The target was Skp from Ectothiorhodospiraceae, a member of a family of periplasmic chaperones that shelter unfolded outer membrane proteins. The site lay on its helices, where exposed hydrophobic side chains sit among charged and polar ones.

Target sequence: MNVRVIIAGLLMLATSGTSAQMDTDMTIGYVNPGRVSDEAPQADAARQRLQEEFAPRDEEIVALQESLRALEDRLASERMSLDSEAEQALRRRIVNQRRQIQRQQEIFREDFNLRRNESLGDLQRRILRVVERFAEEQGYDLVVSDGVVFASDAVNITDRIIERLERQYEQRNDDDDE

Starting minibinder, 72 residues: SEEKKELKEIIEEADSQDLSQEEYAEVIQEFEDVLKEHNAPISPYVKAATEPFPPKEAYLFAKKRYQKKINS

A model of the two together, with the target as the first chain:
């Protein structure tokens, strides 16, 4: 039995085993986008700003609806006591106010959808920048967020991304006047 | 008025419980149903906000909007 043949065989097995254990070329991270969107303070702030932006217009449209209801109630309760000219004027005002309300509601819906989409886009870009910076600083080669069936806790960086977003938000708030 | 009483009852029942998001969405629909039944104003923000936000946040906005009206 030739000992040199055995040694050569062991080297080839060691080389094969080393190749089968090559797992060190990539550091992969996973970010759960739903958790970031639900838990990041920038998301809460974006929702609050959108609500504040549209609250005055919401109140205005509701007030127009209340005024219309008052006109309709007046027509129903005073119809027999109004002369023909007054009744016709009241009916025209009701029609005009219904049309005004419909226009305002349509403008509101269009503006809300536009502003919502802009706000979501801005939030997404902010999150992406934080993830990119985190990955560069921590040595991640790839970060995935979509189409992931399973990610172990070892690769899940979602909490650390949320923490970074929380710190960034707190620095911005220290500069703002409430 | 009668819609104010029904809105108040909805708010009191919802606040007395620990509701799920789906249950808050049902409360928002109940607000709309009551308002439609009485030909009363419906908040365009509450209607527009339901899908993009968790229903609890939409409920809290609706509660503020309608509570001011109930108390007036």
């Amino acid at each position: 039995m030739n000992v040199r043949v055995i040694i050569a065989g062991l080297l080839m097995l060691a080389t094969s085993g080393t190749s089968a254990q090559m797992d060190t070329d990539m550091t992969i991270g996973y970010v759960n986008p739903g958790r970031v969107s639900d838990e990041a303070p920038q998301a809460d702030a974006a929702r609050q700003r959108l609500q504040e932006e549209f609250a005055p217009r919401d109140e205005e449209i509701v007030a127009l609806q209340e005024s219309l209801r008052a006109l309709e109630d007046r027509l129903a309760s005073e119809r027999m006591s109004l002369d023909s000219e007054a009744e016709q004027a009241l009916r025209r005002r009701i029609v005009n106010q219904r049309r005004q309300i419909q226009r305002q509601q349509e403008i509101f819906r269009e503006d809300f959808n536009l502003r919502r989409n802009e706000s979501l886009g801005d939030l997404q870009r902010r999150i992406l920048r934080v993830v990119e910076r985190f990955a560069e600083e921590q040595g991640y080669d790839l970060v995935v967020s979509d189409g992931v069936v399973f990610a172990s806790d070892a690769v899940n960086i979602t909490d650390r991304i949320i923490e970074r977003l929380e710190r960034q938000y707190e620095q911005r708030n220290d500069d703002d006047d409430e | 008025s009668e819609e104010k009483k029904e809105l108040k009852e909805i708010i009191e029942e919802a606040d007395s419980q620990d509701l799920s998001q789906e249950e808050y969405a049902e409360v928002i629909q109940e607000f709309e149903d009551v308002l439609k039944e009485h030909n009363a104003p419906i908040s365009p923000y509450v209607k527009a906000a339901t899908e993009p936000f968790p229903p609890k946040e939409a409920y809290l906005f609706a509660k503020k909007r309608y509570q001011k009206k109930i108390n007036s």

In the starting model, the binder's loop from N39 to S43 ran past target D58, V62, Q65, E66 and E72. Binder helix 3 faced target F54, I61, F108 and F112, while helix 4 lay along target R47, Q51, D58 and E59. All structures and binding outcomes here came from computational prediction, not from measurement. Each trial made one binder mutation in the reference, meaning the best design up to that point.

Trial 1 made P44F, and predicted affinity fell sharply. In helix 3, the proline had rested against target D58, I61 and F108, whereas the phenylalanine variant could not be placed reliably on the target. A large aromatic ring may not fit that space, and the backbone restraint supplied by proline may also have mattered.

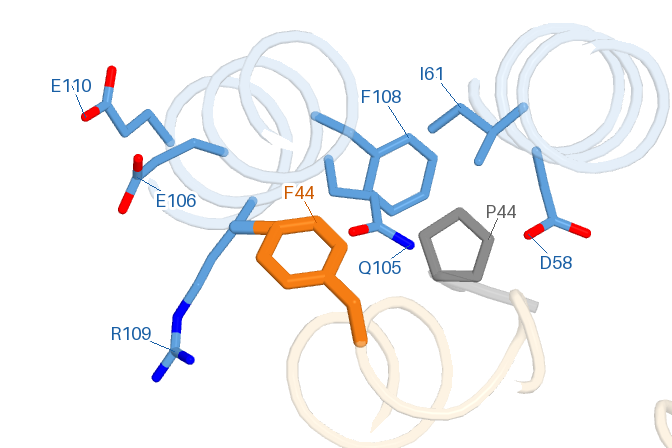
P44F near target D58, I61 and F108, with the old side chain in gray, the new one in orange and target residues in blue. Dashes in these pictures mark polar contacts in a single prediction; some don't hold up in repeat predictions, and the text doesn't count them.

Y45R, in trial 2, was expected to hurt greatly. This helix 3 tyrosine had lain against target Q51, F54, D58, F108 and F112, with a backbone hydrogen bond to D58. With arginine, no dependable binding arrangement emerged. A likely cause is the cost of putting a charged group among the target's phenylalanine rings.

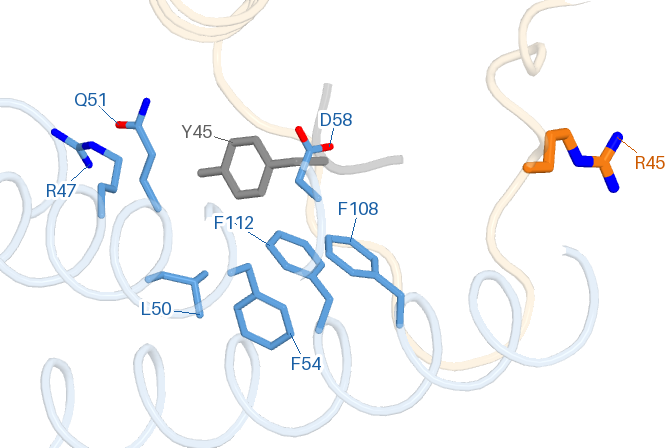
Y45R laid onto the earlier design's pose, with target Q51, F54, D58, F108 and F112.

In trial 3, P41V brought a large decrease in predicted affinity. The loop proline had sat on target V62, Q65 and E66, and its replacement left the binder's position uncertain. Valine is similar in size and also nonpolar, which suggests that the proline ring mattered for its shape or its hold on the loop.

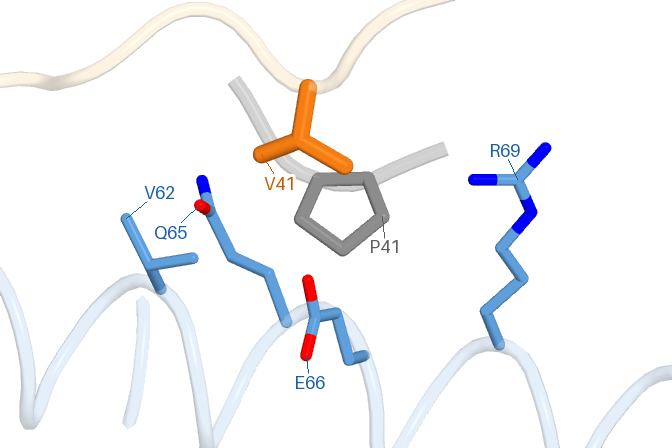
P41V beside target V62, Q65, E66 and R69.

Trial 4 tested I42Y, and the predicted effect was negative. The isoleucine, in the same loop, had met target Q65 through a backbone hydrogen bond. Tyrosine could in principle keep such a bond, yet the variant had no convincing placement, so the contacts did not explain the loss.

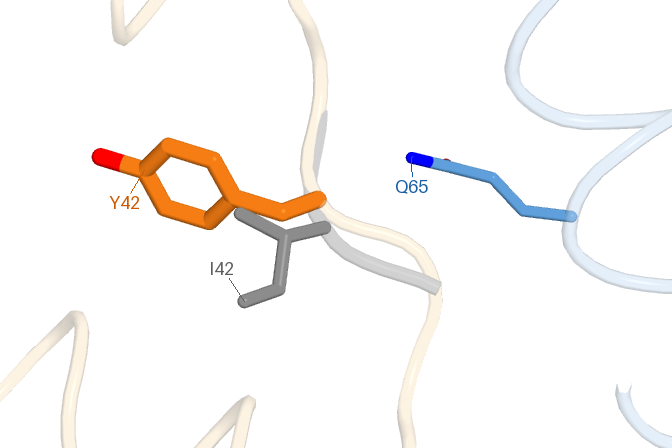
I42Y next to target Q65.

With Y45I in trial 5, predicted affinity rose, and the variant became the reference. Isoleucine kept the tyrosine's contacts with target Q51, F54, D58, F108 and F112, including the backbone hydrogen bond, but the binder shifted. Binder N39 traded its hydrogen bond to target E72 for one to R69, while binder A48 and F53 reached target R109 and N113, respectively. The salt bridge from binder E3 to target R69 was lost, as was the bond from binder I42 to target Q65. A compact hydrophobic side chain may have let helix 3 settle more comfortably on the aromatic patch.

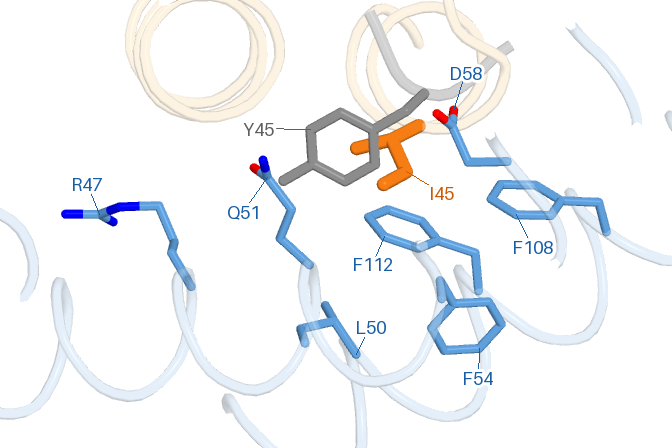
Y45I among target Q51, F54, D58, F108 and F112.

Trial 6, K64E, left predicted affinity about the same and was not kept. The helix 4 lysine had formed a salt bridge with target D44, hydrogen bonded to Q48 and Q51, and touched R47. Glutamate paired with target R47 instead, while some contacts with target R69, N113 and R116 disappeared elsewhere. With both charges available on this part of the target, one pairing apparently could replace the other.

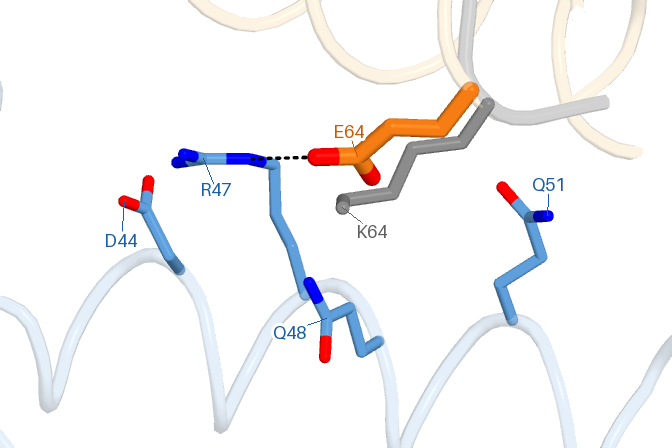
K64E with target D44, R47, Q48 and Q51.

Predicted affinity decreased with R65N in trial 7. From helix 4, the arginine had made a salt bridge to target D58 and a backbone hydrogen bond to Q51, and the shorter asparagine only grazed those residues. Binder K56 gained contact with target D38, and binder F53 left target N113. The missing salt bridge may have contributed, though this trial could not separate losing arginine from a cost peculiar to asparagine.

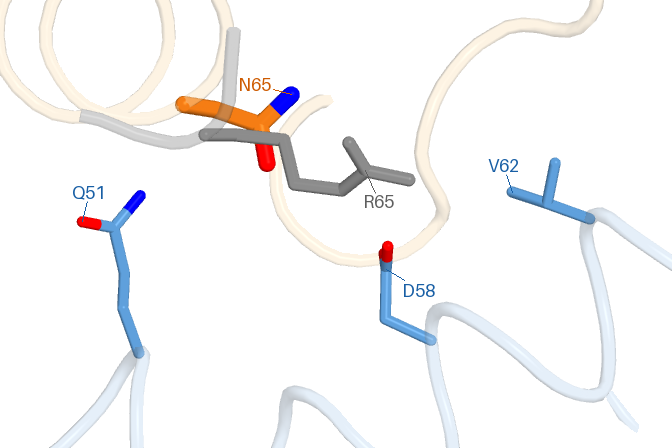
R65N near target Q51, D58 and V62.

N39G followed in trial 8, with a neutral predicted effect. Glycine preserved the loop's backbone hydrogen bond to target R69 but lost the one made by the asparagine side chain. Binder F53 and E57 also parted from target N113 and R116, respectively. The side-chain bond seemed to be worth little, as is common where water can compete, and the reference kept N39.

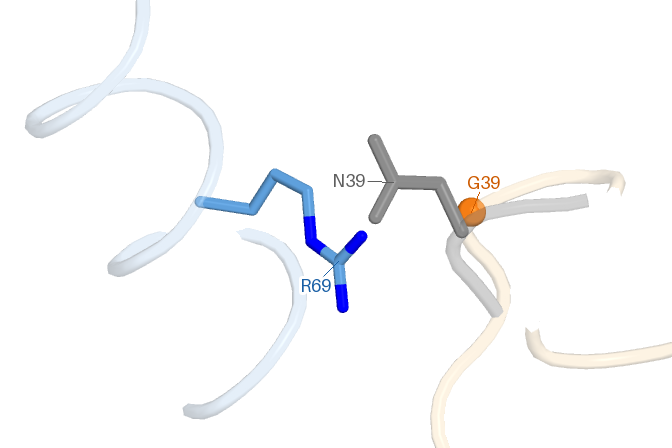
N39G beside target R69.

Trial 9 introduced S43K, and predicted affinity fell steeply. The serine, just ahead of helix 3, had hydrogen bonded to target D58, and the lysine variant yielded no trustworthy complex. Although lysine complements aspartate in charge, it was probably too long for a position where a small hydroxyl group had bonded at close range.

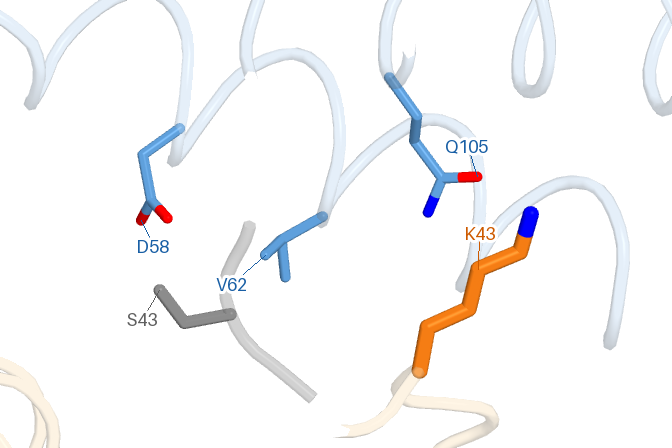
S43K laid onto the earlier design's pose, with target D58, V62 and Q105.

In trial 10, R65T made no appreciable difference to predicted affinity, so arginine stayed. Threonine gave up the salt bridge to target D58 and only brushed Q51, with the same changes elsewhere as R65N. The bridge therefore appeared dispensable. The contacts did not explain why threonine fared better than asparagine.

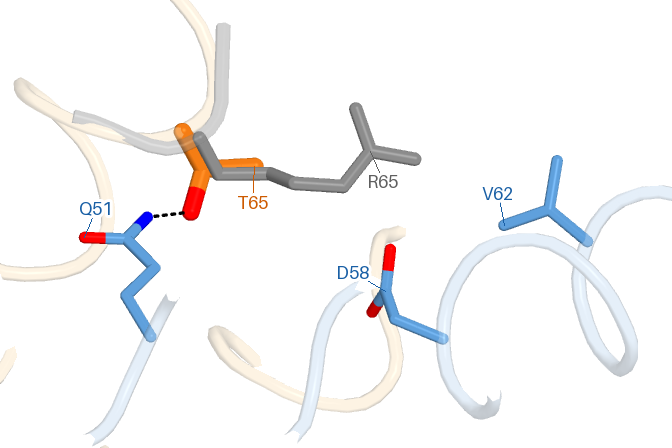
R65T near target Q51, D58 and V62.

The predicted effect of I45H, in trial 11, was strongly negative. Where isoleucine had nestled against target F54, F108 and F112, histidine left the binding mode unresolved. Since tyrosine had been accommodated here, a ring was not in itself the obstacle. More likely, histidine shared arginine's problem of being too polar for the patch.

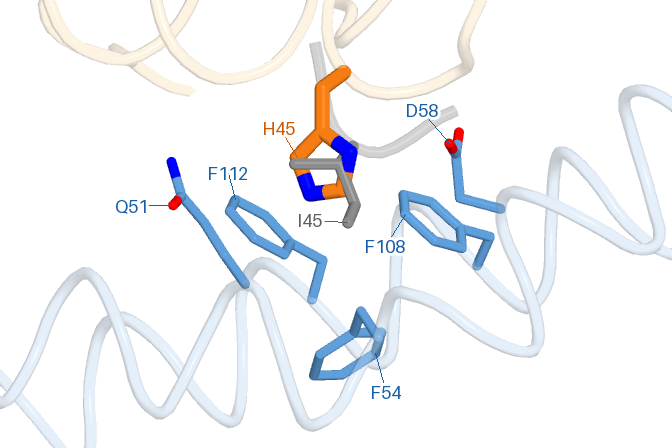
I45H among target Q51, F54, D58, F108 and F112.

Trial 12 made F53Q, and predicted affinity held roughly level. In the loop after helix 3, phenylalanine had touched target N113 and R116, while glutamine retained only R116. Binder K56 reached target D38 and binder K68 paired with target E59, but binder N39 lost a hydrogen bond to target R69 and binder E57 left target R116. These gains and losses may have cancelled, and the mutation was not carried forward.

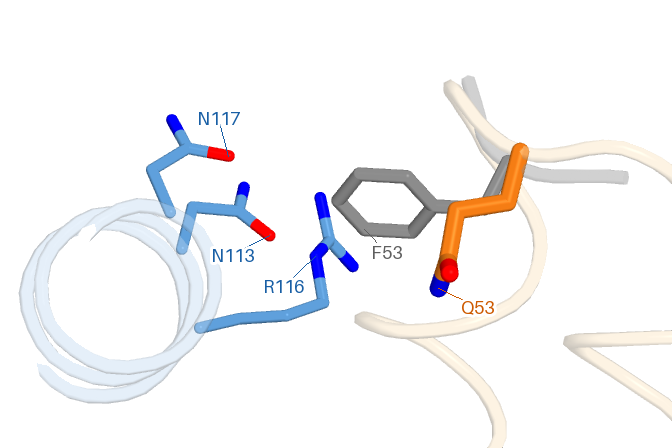
F53Q with target N113, R116 and N117.

E57T, in trial 13, produced a large increase in predicted affinity and joined Y45I in the reference. The helix 4 glutamate had formed a salt bridge with target R116, whereas threonine made only glancing contact with target R47. Elsewhere, binder P52 met target R116, binder F53 met target F112, and binder F61 gained a backbone hydrogen bond to target Q51. In exchange, binder I45 left target F112, binder A48 left target R109, and binder N39 lost a hydrogen bond to target R69.

The benefit was probably indirect. Removing the glutamate may have freed target R116 and let the neighboring binder residues seat better. It may also have eased repulsion, since binder E57 had been close to target D44 in the starting model.

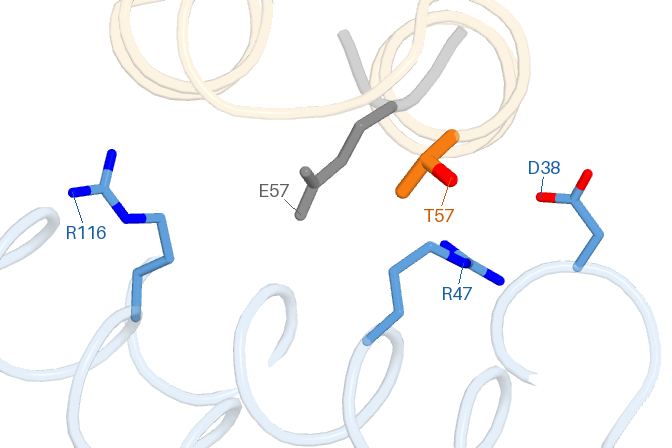
E57T with target D38, R47 and R116.

Trial 14 tested L60K, which left predicted affinity essentially unchanged and was set aside. Both side chains leaned on target R47 from helix 4, although binder N39 no longer packed against target R69 in the variant. The hydrocarbon stretch of lysine could plausibly stand in for leucine while its charged tip stayed in water.

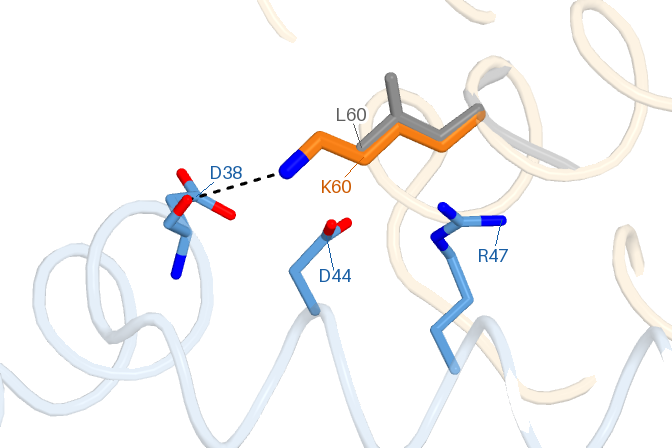
L60K near target D38, D44 and R47.

I45G was expected to hurt severely in trial 15. The backbone hydrogen bond to target D58 survived, but the isoleucine's packing against target Q51, F54, D58 and F108 was gone. This pointed to the hydrophobic side chain as the main contribution of the position, though glycine may also have loosened helix 3.

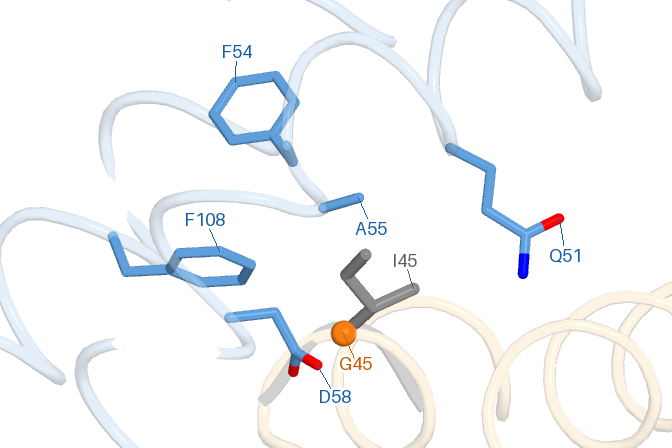
I45G among target Q51, F54, A55, D58 and F108.

Predicted affinity rose with P52M in trial 16, and the mutation was added to the reference. At the end of helix 3, proline had touched only target R116. Methionine extended across target R109, F112, N113 and R116 and made a backbone hydrogen bond to R116. Binder F53 also reached target L50, and binder I45 exchanged target F54 for F112. The long, flexible side chain probably helped by covering the aromatic ring and the nonpolar stems of the nearby arginines.

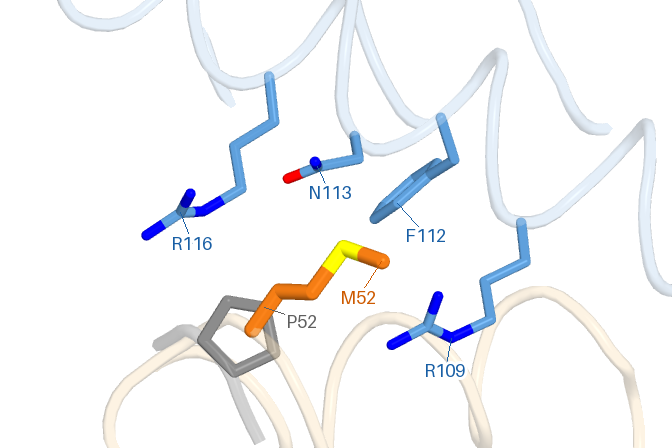
P52M with target R109, F112, N113 and R116.

Trial 17, Q17K, had no clear predicted effect and was not retained. Neither residue made lasting contact with the target from this loop, consistent with a position outside the interface. Binder K68 gained contact with target E59, without evident benefit.

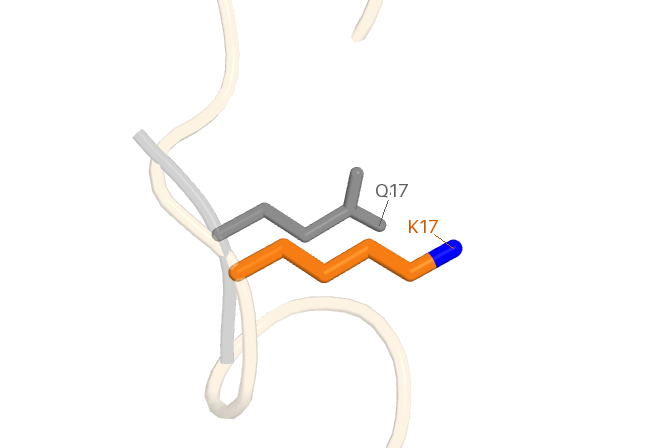
Q17K on the binder, with no target residue close enough to be drawn.

With A48Q in trial 18, predicted affinity stayed about the same, and alanine was kept. The helix 3 alanine had touched target F112, and glutamine reached F108 and R109 as well. However, binder I45 switched from target F112 to F54, and binder T57 lost contact with target R47. The wider reach may have been offset by those changes or by placing a polar amide against aromatic rings.

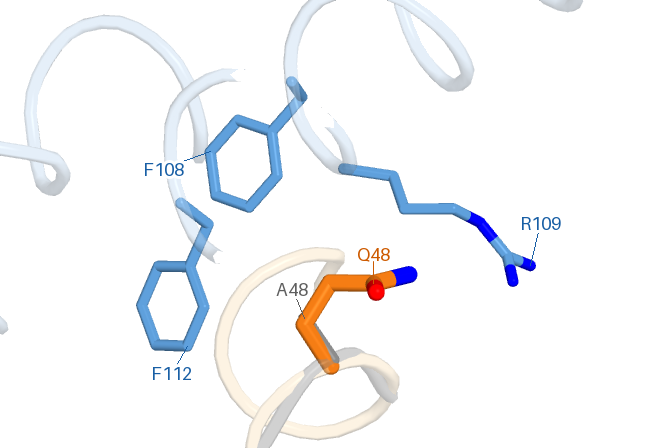
A48Q beside target F108, R109 and F112.

The best design overall was the trial 16 variant, carrying Y45I, P52M and E57T. Its predicted affinity was far above that of the start, and its interface was modelled with confidence.

Final sequence: SEEKKELKEIIEEADSQDLSQEEYAEVIQEFEDVLKEHNAPISPIVKAATEMFPPKTAYLFAKKRYQKKINS

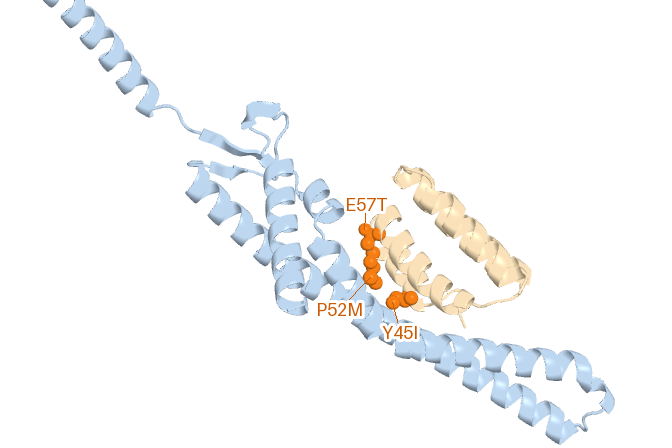
The whole final complex, with the target in pale blue, the binder in pale orange and the side chains that differ from the start as orange spheres.

Taken together, the predictions favored a binder that laid hydrophobic side chains from helix 3 over the target surface around F108 and F112. Binder position 45 did best with compact, nonpolar isoleucine, less well with tyrosine, and very poorly with arginine, histidine or glycine. At binder position 52, methionine was preferred to proline and spread the interface over target R109, F112, N113 and R116. The approach to helix 3 tolerated none of the mutations tried: the models favored keeping binder P41, I42 and P44, along with the short hydrogen-bonding S43 facing target D58, and avoiding added bulk there.

On helix 4, the predictions strongly favored small, neutral threonine over glutamate at binder position 57, even at the cost of a salt bridge. Binder positions 17, 39, 48, 53, 60 and 64 each accepted the one alternative tried, and position 65 accepted threonine but fared worse with asparagine. Individual salt bridges were thus a poor guide to predicted affinity, which appeared to depend more on preserving the loop's shape and keeping a well-fitted nonpolar side chain against the target's phenylalanines.